The target is a bacterial acyl carrier protein, and the binder is a nanobody (VHH), each numbered sequentially along its chain.

Target sequence: MAEQTVDTVRQVVADTFGIDLDDVTMETSPETVEAWESMSHLNLVMSLESRFGVSFDPDDIPELVTVDAIVAKIDSLGS

Starting design: EVQLVESGGGLVQAGGSLGLSCSASGLTFIIILMGWYRQAPGKQREFVARITIDGNIKYADTVKGRFTISRDNAKNTVYLQMNSLKPEDTAVYYCSSLDAPLSTYWGQGTLVTVSS

This is the structural model for those sequences.
């Protein structure tokens, strides 16, 4: 289900940046999270790849900056 | 303008080895991720290996144990040592990189042909 993907993505975001799961919302982005910068973004991407068993294209990595964008990309790779 | 230049491709017999390298020039920003992708004739481009500036490494399952990625941060150069090569490894191998503001760069590709 897409809800399970969303919940898993939110958990990885929370764990990567050291923020509460409840604070991971539709507004969460590099502009709202101080810890979200280029290197921690790579850590997020690698954690997502490990959790979902996928490999992101380098051209897509910079665009994975919201929960919705991440879920959409994971869903596209799972189909 | 950032440019990535691959070298080291060629023809090799199955079971043989090749080393690829890729050097980045024209840098404005720090390269935080370098990697290798490959595209065989008639197939989609696929991930091979990548390495972050702080040394975190990922391999595709199909190359794990046979290929080794490394980088020289001072030279902005990434290497791919390919051992125990199989005909299925035949492809154009592309270097890729991601800089600190997350701009993506690609090399021109280098052909690796593994004959049986």
């Amino acid at each position: 289900m897409a809800e399970q993907t969303v919940d898993t993505v939110r958990q990885v975001v929370a764990d990567t940046f050291g923020i509460d799961l409840d604070d991971v919302t539709m507004e969460t982005s590099p502009e709202t999270v101080e810890a979200w910068e280029s290197m921690s973004h790579l850590n997020l991407v690698m954690s997502l790849e490990s959790r979902f068993g996928v490999s992101f294209d380098p051209d897509d990595i910079p665009e994975l900056v919201t929960v919705d964008a991440i879920v959409a990309k994971i869903d596209s790779l799972g189909s | 303008e950032v440019q990535l230049v691959e070298s080291g491709g060629g023809l090799v017999q199955a079971g043989g080895s090749l080393g690829l390298s890729c050097s980045a020039s024209g840098l404005t920003f720090i390269i935080i991720l370098m990697g290798w992708y490959r595209q065989a004739p008639g197939k989609q481009r696929e991930f091979v290996a990548r390495i972050t500036i702080d040394g975190n490494i990922k391999y595709a399952d199909t190359v794990k144990g046979r290929f080794t990625i490394s980088r020289d941060n001072a030279k902005n150069t990434v290497y791919l040592q390919m051992n125990s090569l199989k005909p299925e490894d035949t492809a154009v191998y592309y270097c890729s990189s991601l800089d600190a503001p997350l701009s993506t760069y690609w090399g021109q590709g280098t052909l690796v042909t593994v004959s049986s």

The nanobody lies across two neighbouring patches. Its CDR1 and CDR2 cover the helical target residues S38, M39, L42 and M46, while its R50 and K58 form salt bridges with target E49. Its CDR3 and framework meet the target stretch from S55 to P62, with binder Y37 and W106 against P58 and binder R45 paired with D57. All structures and effects described here come from comparing computed models, not from measurement.

## Round 1: L98I/T104V

In CDR3, L98 rests on target P62, while T104 touches P58 and D59 and hydrogen-bonds to the P58 backbone. Predicted binding improves, and this becomes the running best. I98 now meets target P58 and I61, and V104 lies against both prolines. Binder L102 and W106 also gain packing with S38 and D59, respectively. A better nonpolar fit probably outweighs the lost hydrogen bond, though neither substitution can be credited alone.

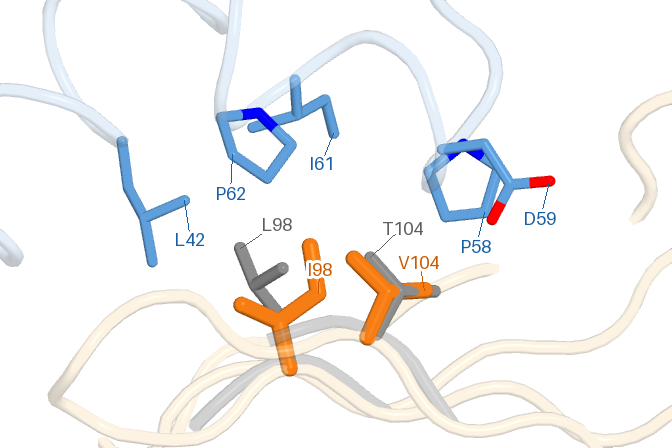
T104V and L98I near target P58, I61 and P62, with old side chains gray, new ones orange and target residues blue. Throughout, dashed lines are the polar contacts of just the one model drawn; the text counts only contacts that most of the models share.

## Round 2: L33I/K58N/V104H

L33 in CDR1 touches target L42, and V104 covers the prolines. K58 in CDR2 pairs with target E49 and hydrogen-bonds to S55 and the V54 backbone. The combination is predicted to hinder binding severely, and no reliable pose emerges. Asparagine lacks lysine's reach and charge, a plausible cost, as is placing polar histidine against prolines.

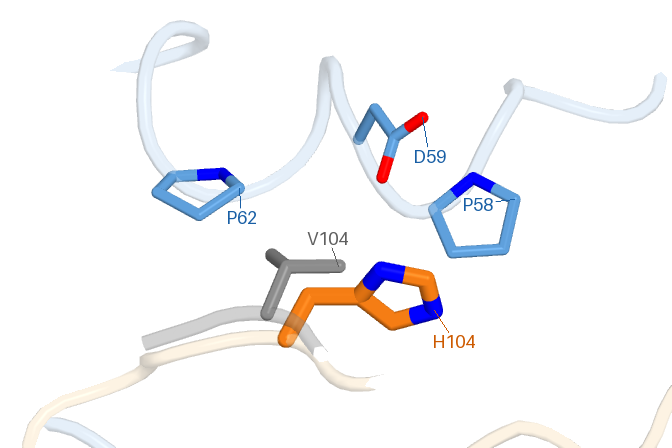
V104H beside target P58, D59 and P62.

## Round 3: K58Y/L102S/V104L

K58 and V104 change again, along with CDR3 L102, which spans target S38, H41 and P62. Predicted affinity falls far below the running best, and the binder's placement is uncertain. Tyrosine cannot form the salt bridge, and serine removes most of leucine's nonpolar surface, so either could contribute.

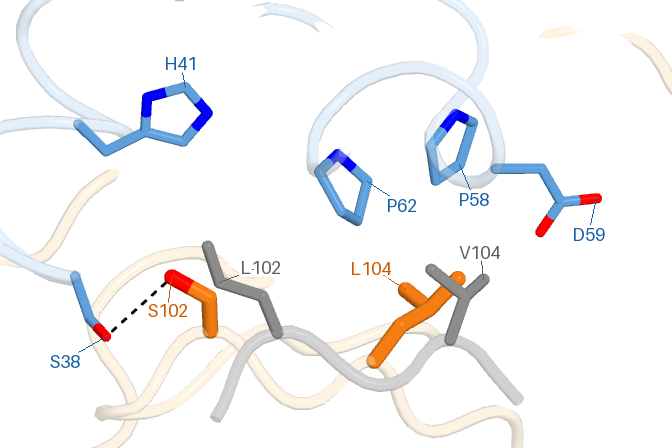
V104L and L102S with target S38, H41, P58, D59 and P62.

## Round 4: I32L/V104Y

I32 in CDR1 sits against target S38, M39 and L42, and V104 against P58 and P62. Modelled binding deteriorates. L32 keeps the same partners, but Y104 trades P62 for D59. Binder T52 takes over the M39 contact from I53, and Y37 gains a hydrogen bond to the target F56 backbone. The ring may suit the prolines less well than valine does.

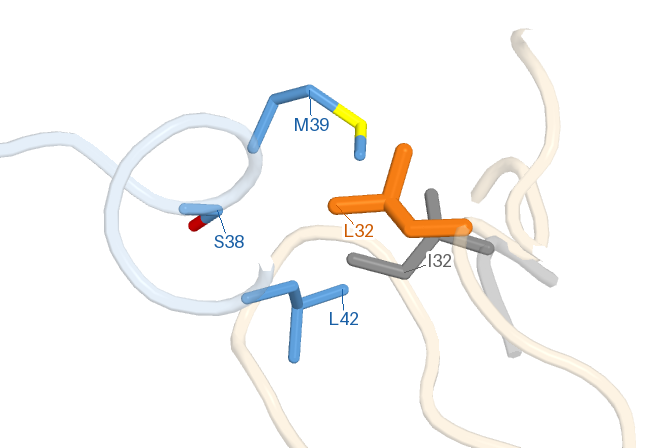
I32L beside target S38, M39 and L42.

## Round 5: N56F/A100H/V104F

N56 in CDR2 touches target M46, the backbone of A100 in CDR3 hydrogen-bonds to S38, and V104 contacts the prolines. These substitutions are expected to hinder binding greatly. F56 stays on M46, and H100 both touches and hydrogen-bonds to S38. Like tyrosine, F104 swaps P62 for D59, and binder W106 loses its packing with D59 while Y37 gains contacts. A ring at 104 is again suspect, though it may not explain so large a drop.

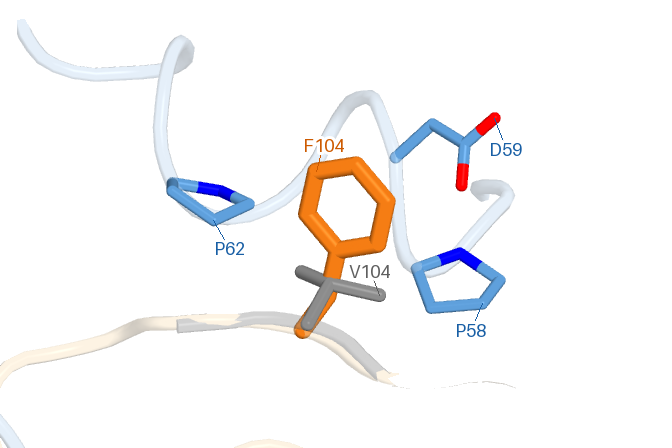
V104F with target P58, D59 and P62.

## Round 6: I32V/L33I/L102F

The original side chains together cover target S38, M39, H41, L42 and P62. Computed affinity falls sharply. I33 and F102 keep their partners, whereas the shorter V32 holds L42 but loses S38 and M39. Thinner coverage of that helix is the visible cost, although shape changes at the other sites may also matter.

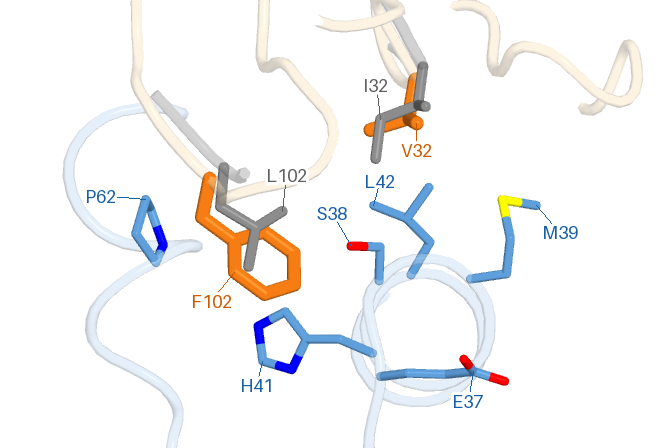
L102F and I32V around target S38, M39, H41, L42 and P62.

## Round 7: I32S/S96M/V104H

I32 lies on the target's S38 to L42 patch, while CDR3 S96 and V104 both touch P58. Predicted binding deteriorates badly, without a dependable model of the complex. Serine at 32 would give up hydrophobic contact, and methionine and histidine could crowd P58.

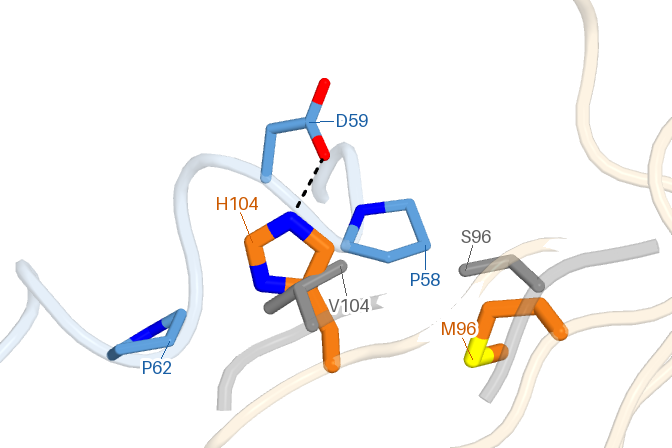
V104H and S96M near target P58, D59 and P62.

## Round 8: I32V/L102T/V104I

I32 and L102 share target S38, and L102 and V104 share P62. This set is predicted to hinder binding heavily, leaving the pose unresolved. Shortening both 32 and 102 may leave too little surface against the helix, so the modest enlargement at 104 cannot be judged separately.

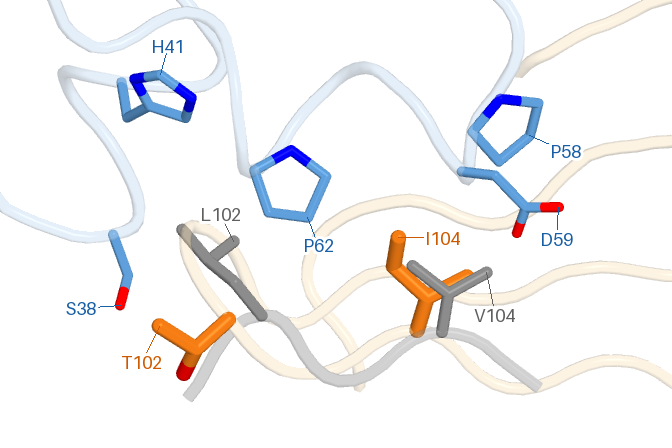
V104I and L102T with target S38, H41, P58, D59 and P62.

## Round 9: K58R/I98Y

Binder K58 engages target E49, V54 and S55, and I98 touches P58 and I61. Modelled affinity falls far short of the running best. Yet R58 preserves lysine's polar interactions, and Y98 adds a P62 contact and a hydrogen bond to the P58 backbone. Despite further gains nearby, binder V104 loses P62 and W106 loses its packing with D59. The bulky tyrosine may displace its neighbours, but the contacts only partly explain the result.

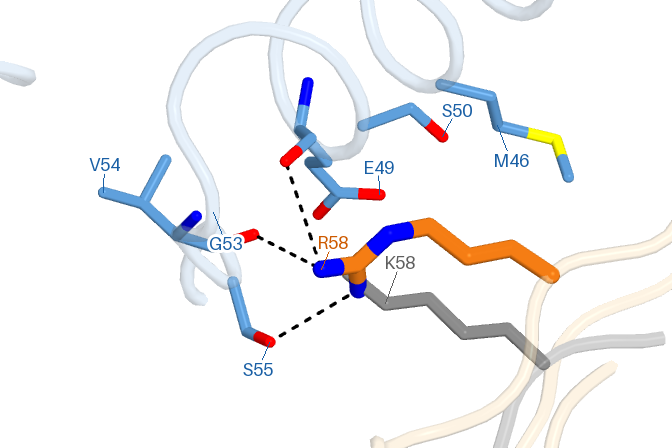
K58R beside target E49, V54 and S55.

## Round 10: R50A/T52R/L102Y

In CDR2, R50 pairs with target E49 and T52 touches M46, while L102 spans S38, H41 and P62. Predicted binding deteriorates greatly, and no trustworthy arrangement is found. Alanine cannot reach E49, and the other substitutions bring larger, more polar groups to sites that may prefer compact packing.

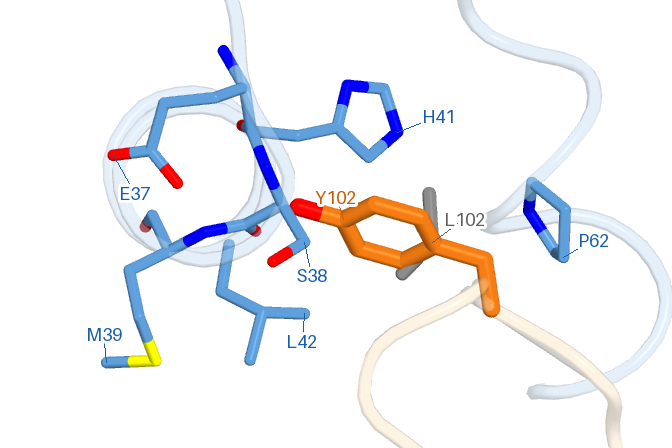
L102Y superposed on the earlier design's pose, near target S38, H41 and P62.

## Round 11: R50A/D54F/A100R

Besides R50's salt bridge, this round involves CDR2 D54, which only grazes target M39, and A100, bonded through its backbone to S38. The trio is expected to hinder binding severely, again with no settled pose. Loss of the long side chain at 50 is shared with the previous round, making it a likely but unproven cause.

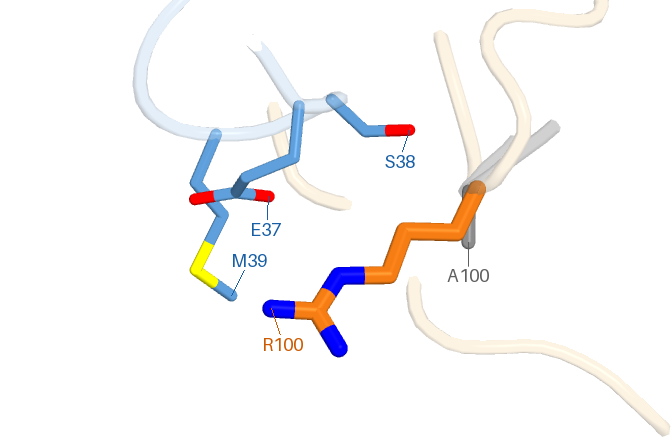
A100R near target E37, S38 and M39.

## Round 12: A100Q/V104W

A100 makes its backbone bond to target S38, and V104 sits on P58 and P62. Computed affinity falls steeply, and the docking is uncertain. A backbone bond need not depend on the side chain, so the bulk of tryptophan is the likelier problem, consistent with the other rings tried at 104.

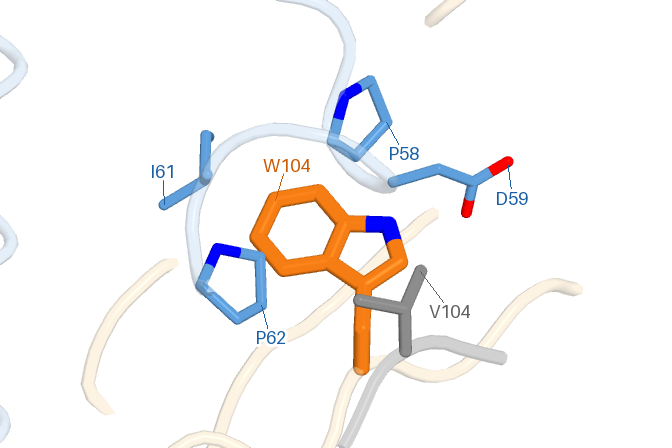
V104W with target P58, D59, I61 and P62.

## Round 13: I31L/A100E/P101M

Neither I31 in CDR1 nor P101 in CDR3 touches the target consistently, and A100 bonds to S38 through its backbone. Predicted binding improves, and this is the new running best. E100 keeps that bond, while L31 and M101 make no lasting contact, so the contacts do not explain the gain. Removing the proline might let CDR3 settle more comfortably, but that is conjecture.

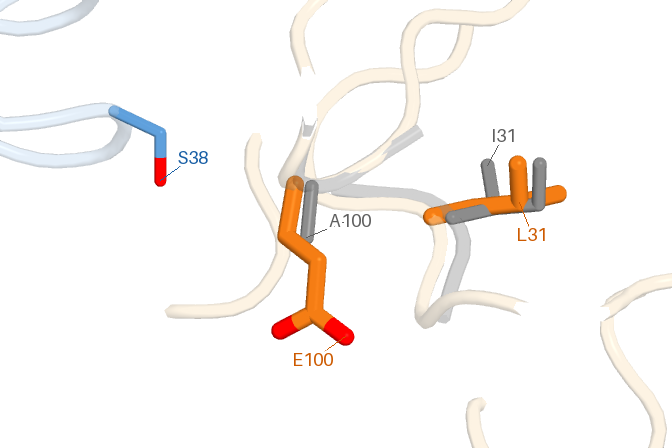
A100E and I31L, shown with target S38.

## Round 14: I98W/E100Q/L102M

Within CDR3, I98 touches target P58 and I61, E100 bonds to S38, and L102 spans S38, H41 and P62. The changes are predicted to hinder binding greatly. Q100 and M102 retain their partners, but W98 keeps I61 and loses P58. As with tyrosine, a large ring at 98 may fit poorly, though the lost charge at 100 or the more flexible methionine could contribute.

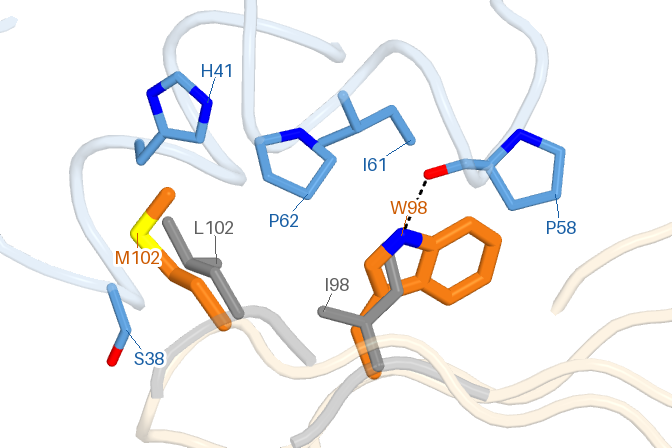
L102M and I98W among target S38, H41, P58, I61 and P62.

## Round 15: T28L/R50Y/N56I

T28 in CDR1 has no persistent target contact, R50 pairs with E49, and N56 touches M46. Modelled affinity rises, and the variant becomes the running best. Y50 hydrogen-bonds to E49 and lies against both it and M46, I56 stays on M46, and L28 makes no regular contact. Nonpolar cover for the methionine probably helps, while K58 still supplies a charge for E49. The salt bridge from 50 is therefore replaceable here, and the trouble with alanine may have been the space it left.

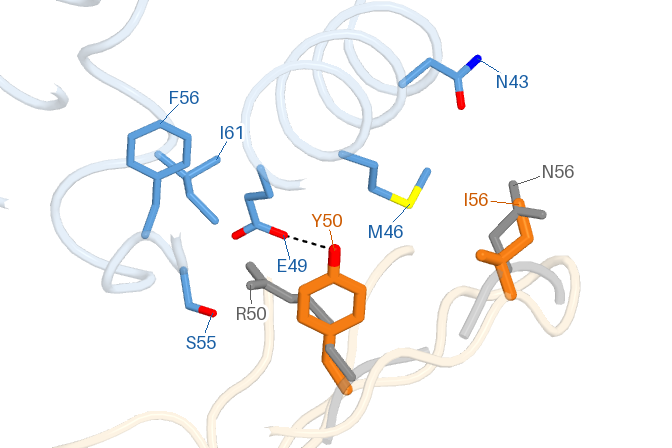
R50Y and N56I around target M46, E49 and S55.

## Round 16: I32E/L33F/D54E

I32 contacts target S38, M39 and L42, L33 also meets L42, and D54 brushes M39. Predicted binding deteriorates sharply, with no credible pose. A carboxylate at 32 would be poorly matched to methionine and leucine, and phenylalanine may crowd L42.

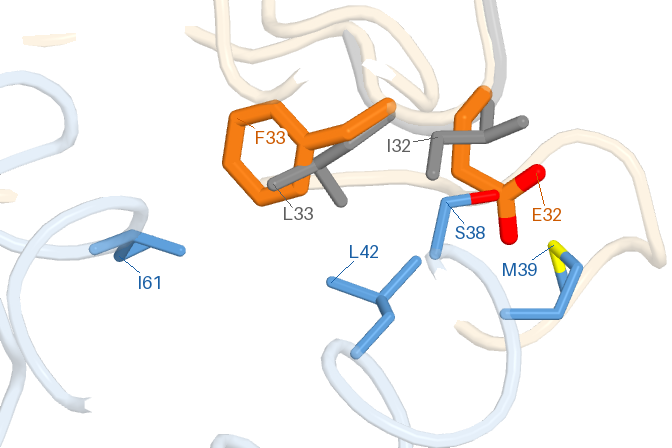
I32E and L33F overlaid on the earlier design's pose, beside target S38, M39, L42 and I61.

## Round 17: K58T/I98L/E100A

K58 engages target E49, V54 and S55, I98 touches P58 and I61, and E100 bonds to S38. This combination is expected to hinder binding. T58 loses all steady contact, L98 only skims I61 and P62, and A100 keeps the backbone bond. Losing lysine's polar network and isoleucine's closer fit probably both count, although their shares cannot be separated.

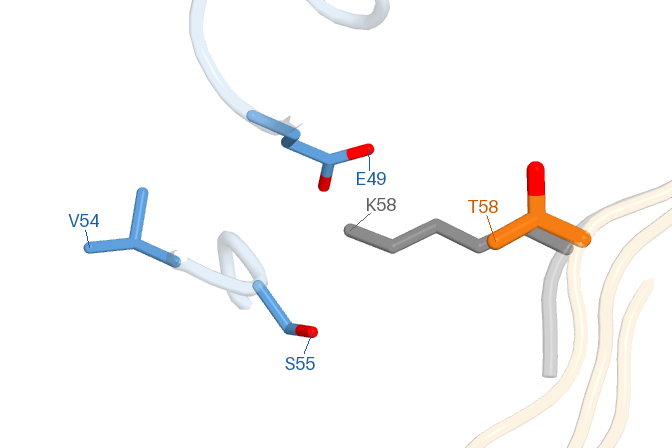
K58T near target E49, V54 and S55.

## The resulting design

The best design overall comes from round 15 and carries T28L/I31L/R50Y/N56I/L98I/A100E/P101M/T104V. It is predicted to bind far better than the start, with a confidently modelled interface.

Final design: EVQLVESGGGLVQAGGSLGLSCSASGLLFILILMGWYRQAPGKQREFVAYITIDGIIKYADTVKGRFTISRDNAKNTVYLQMNSLKPEDTAVYYCSSIDEMLSVYWGQGTLVTVSS

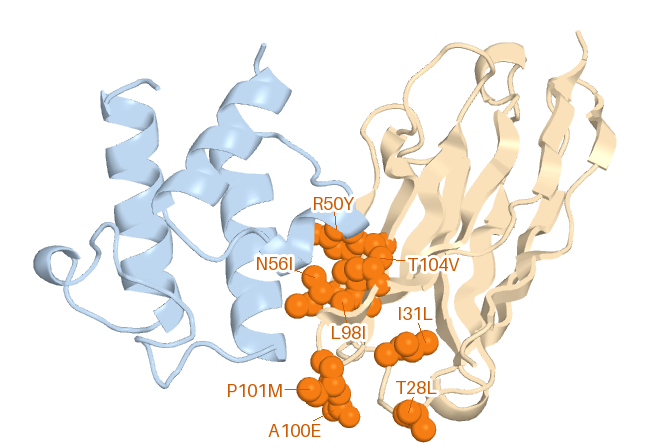
The final complex, with the target pale blue, the binder pale orange and side chains that differ from the start as orange spheres.

## What this target wants

The predictions favor aliphatic side chains over the target's S38 to L42 patch, supplied by binder I32, L33, I53 and L102. Around target P58, I61 and P62 they favor compact, beta-branched I98 and V104, supported by S96 and framework Y37 and W106. Target M46 appears to suit nonpolar cover from Y50 and I56, with the tyrosine hydroxyl also serving E49.

The favored polar anchors are binder K58, which reaches target E49, V54 and S55, and R45, which pairs with D57 and D59. Position 100 bonds to S38 through its backbone, so the role of its glutamate remains uncertain.

The models argue against rings at 98 or 104, smaller or polar residues at 32 and 102, alanine at 50, and replacing K58. Because every round combined substitutions, these are patterns across variants rather than isolated effects.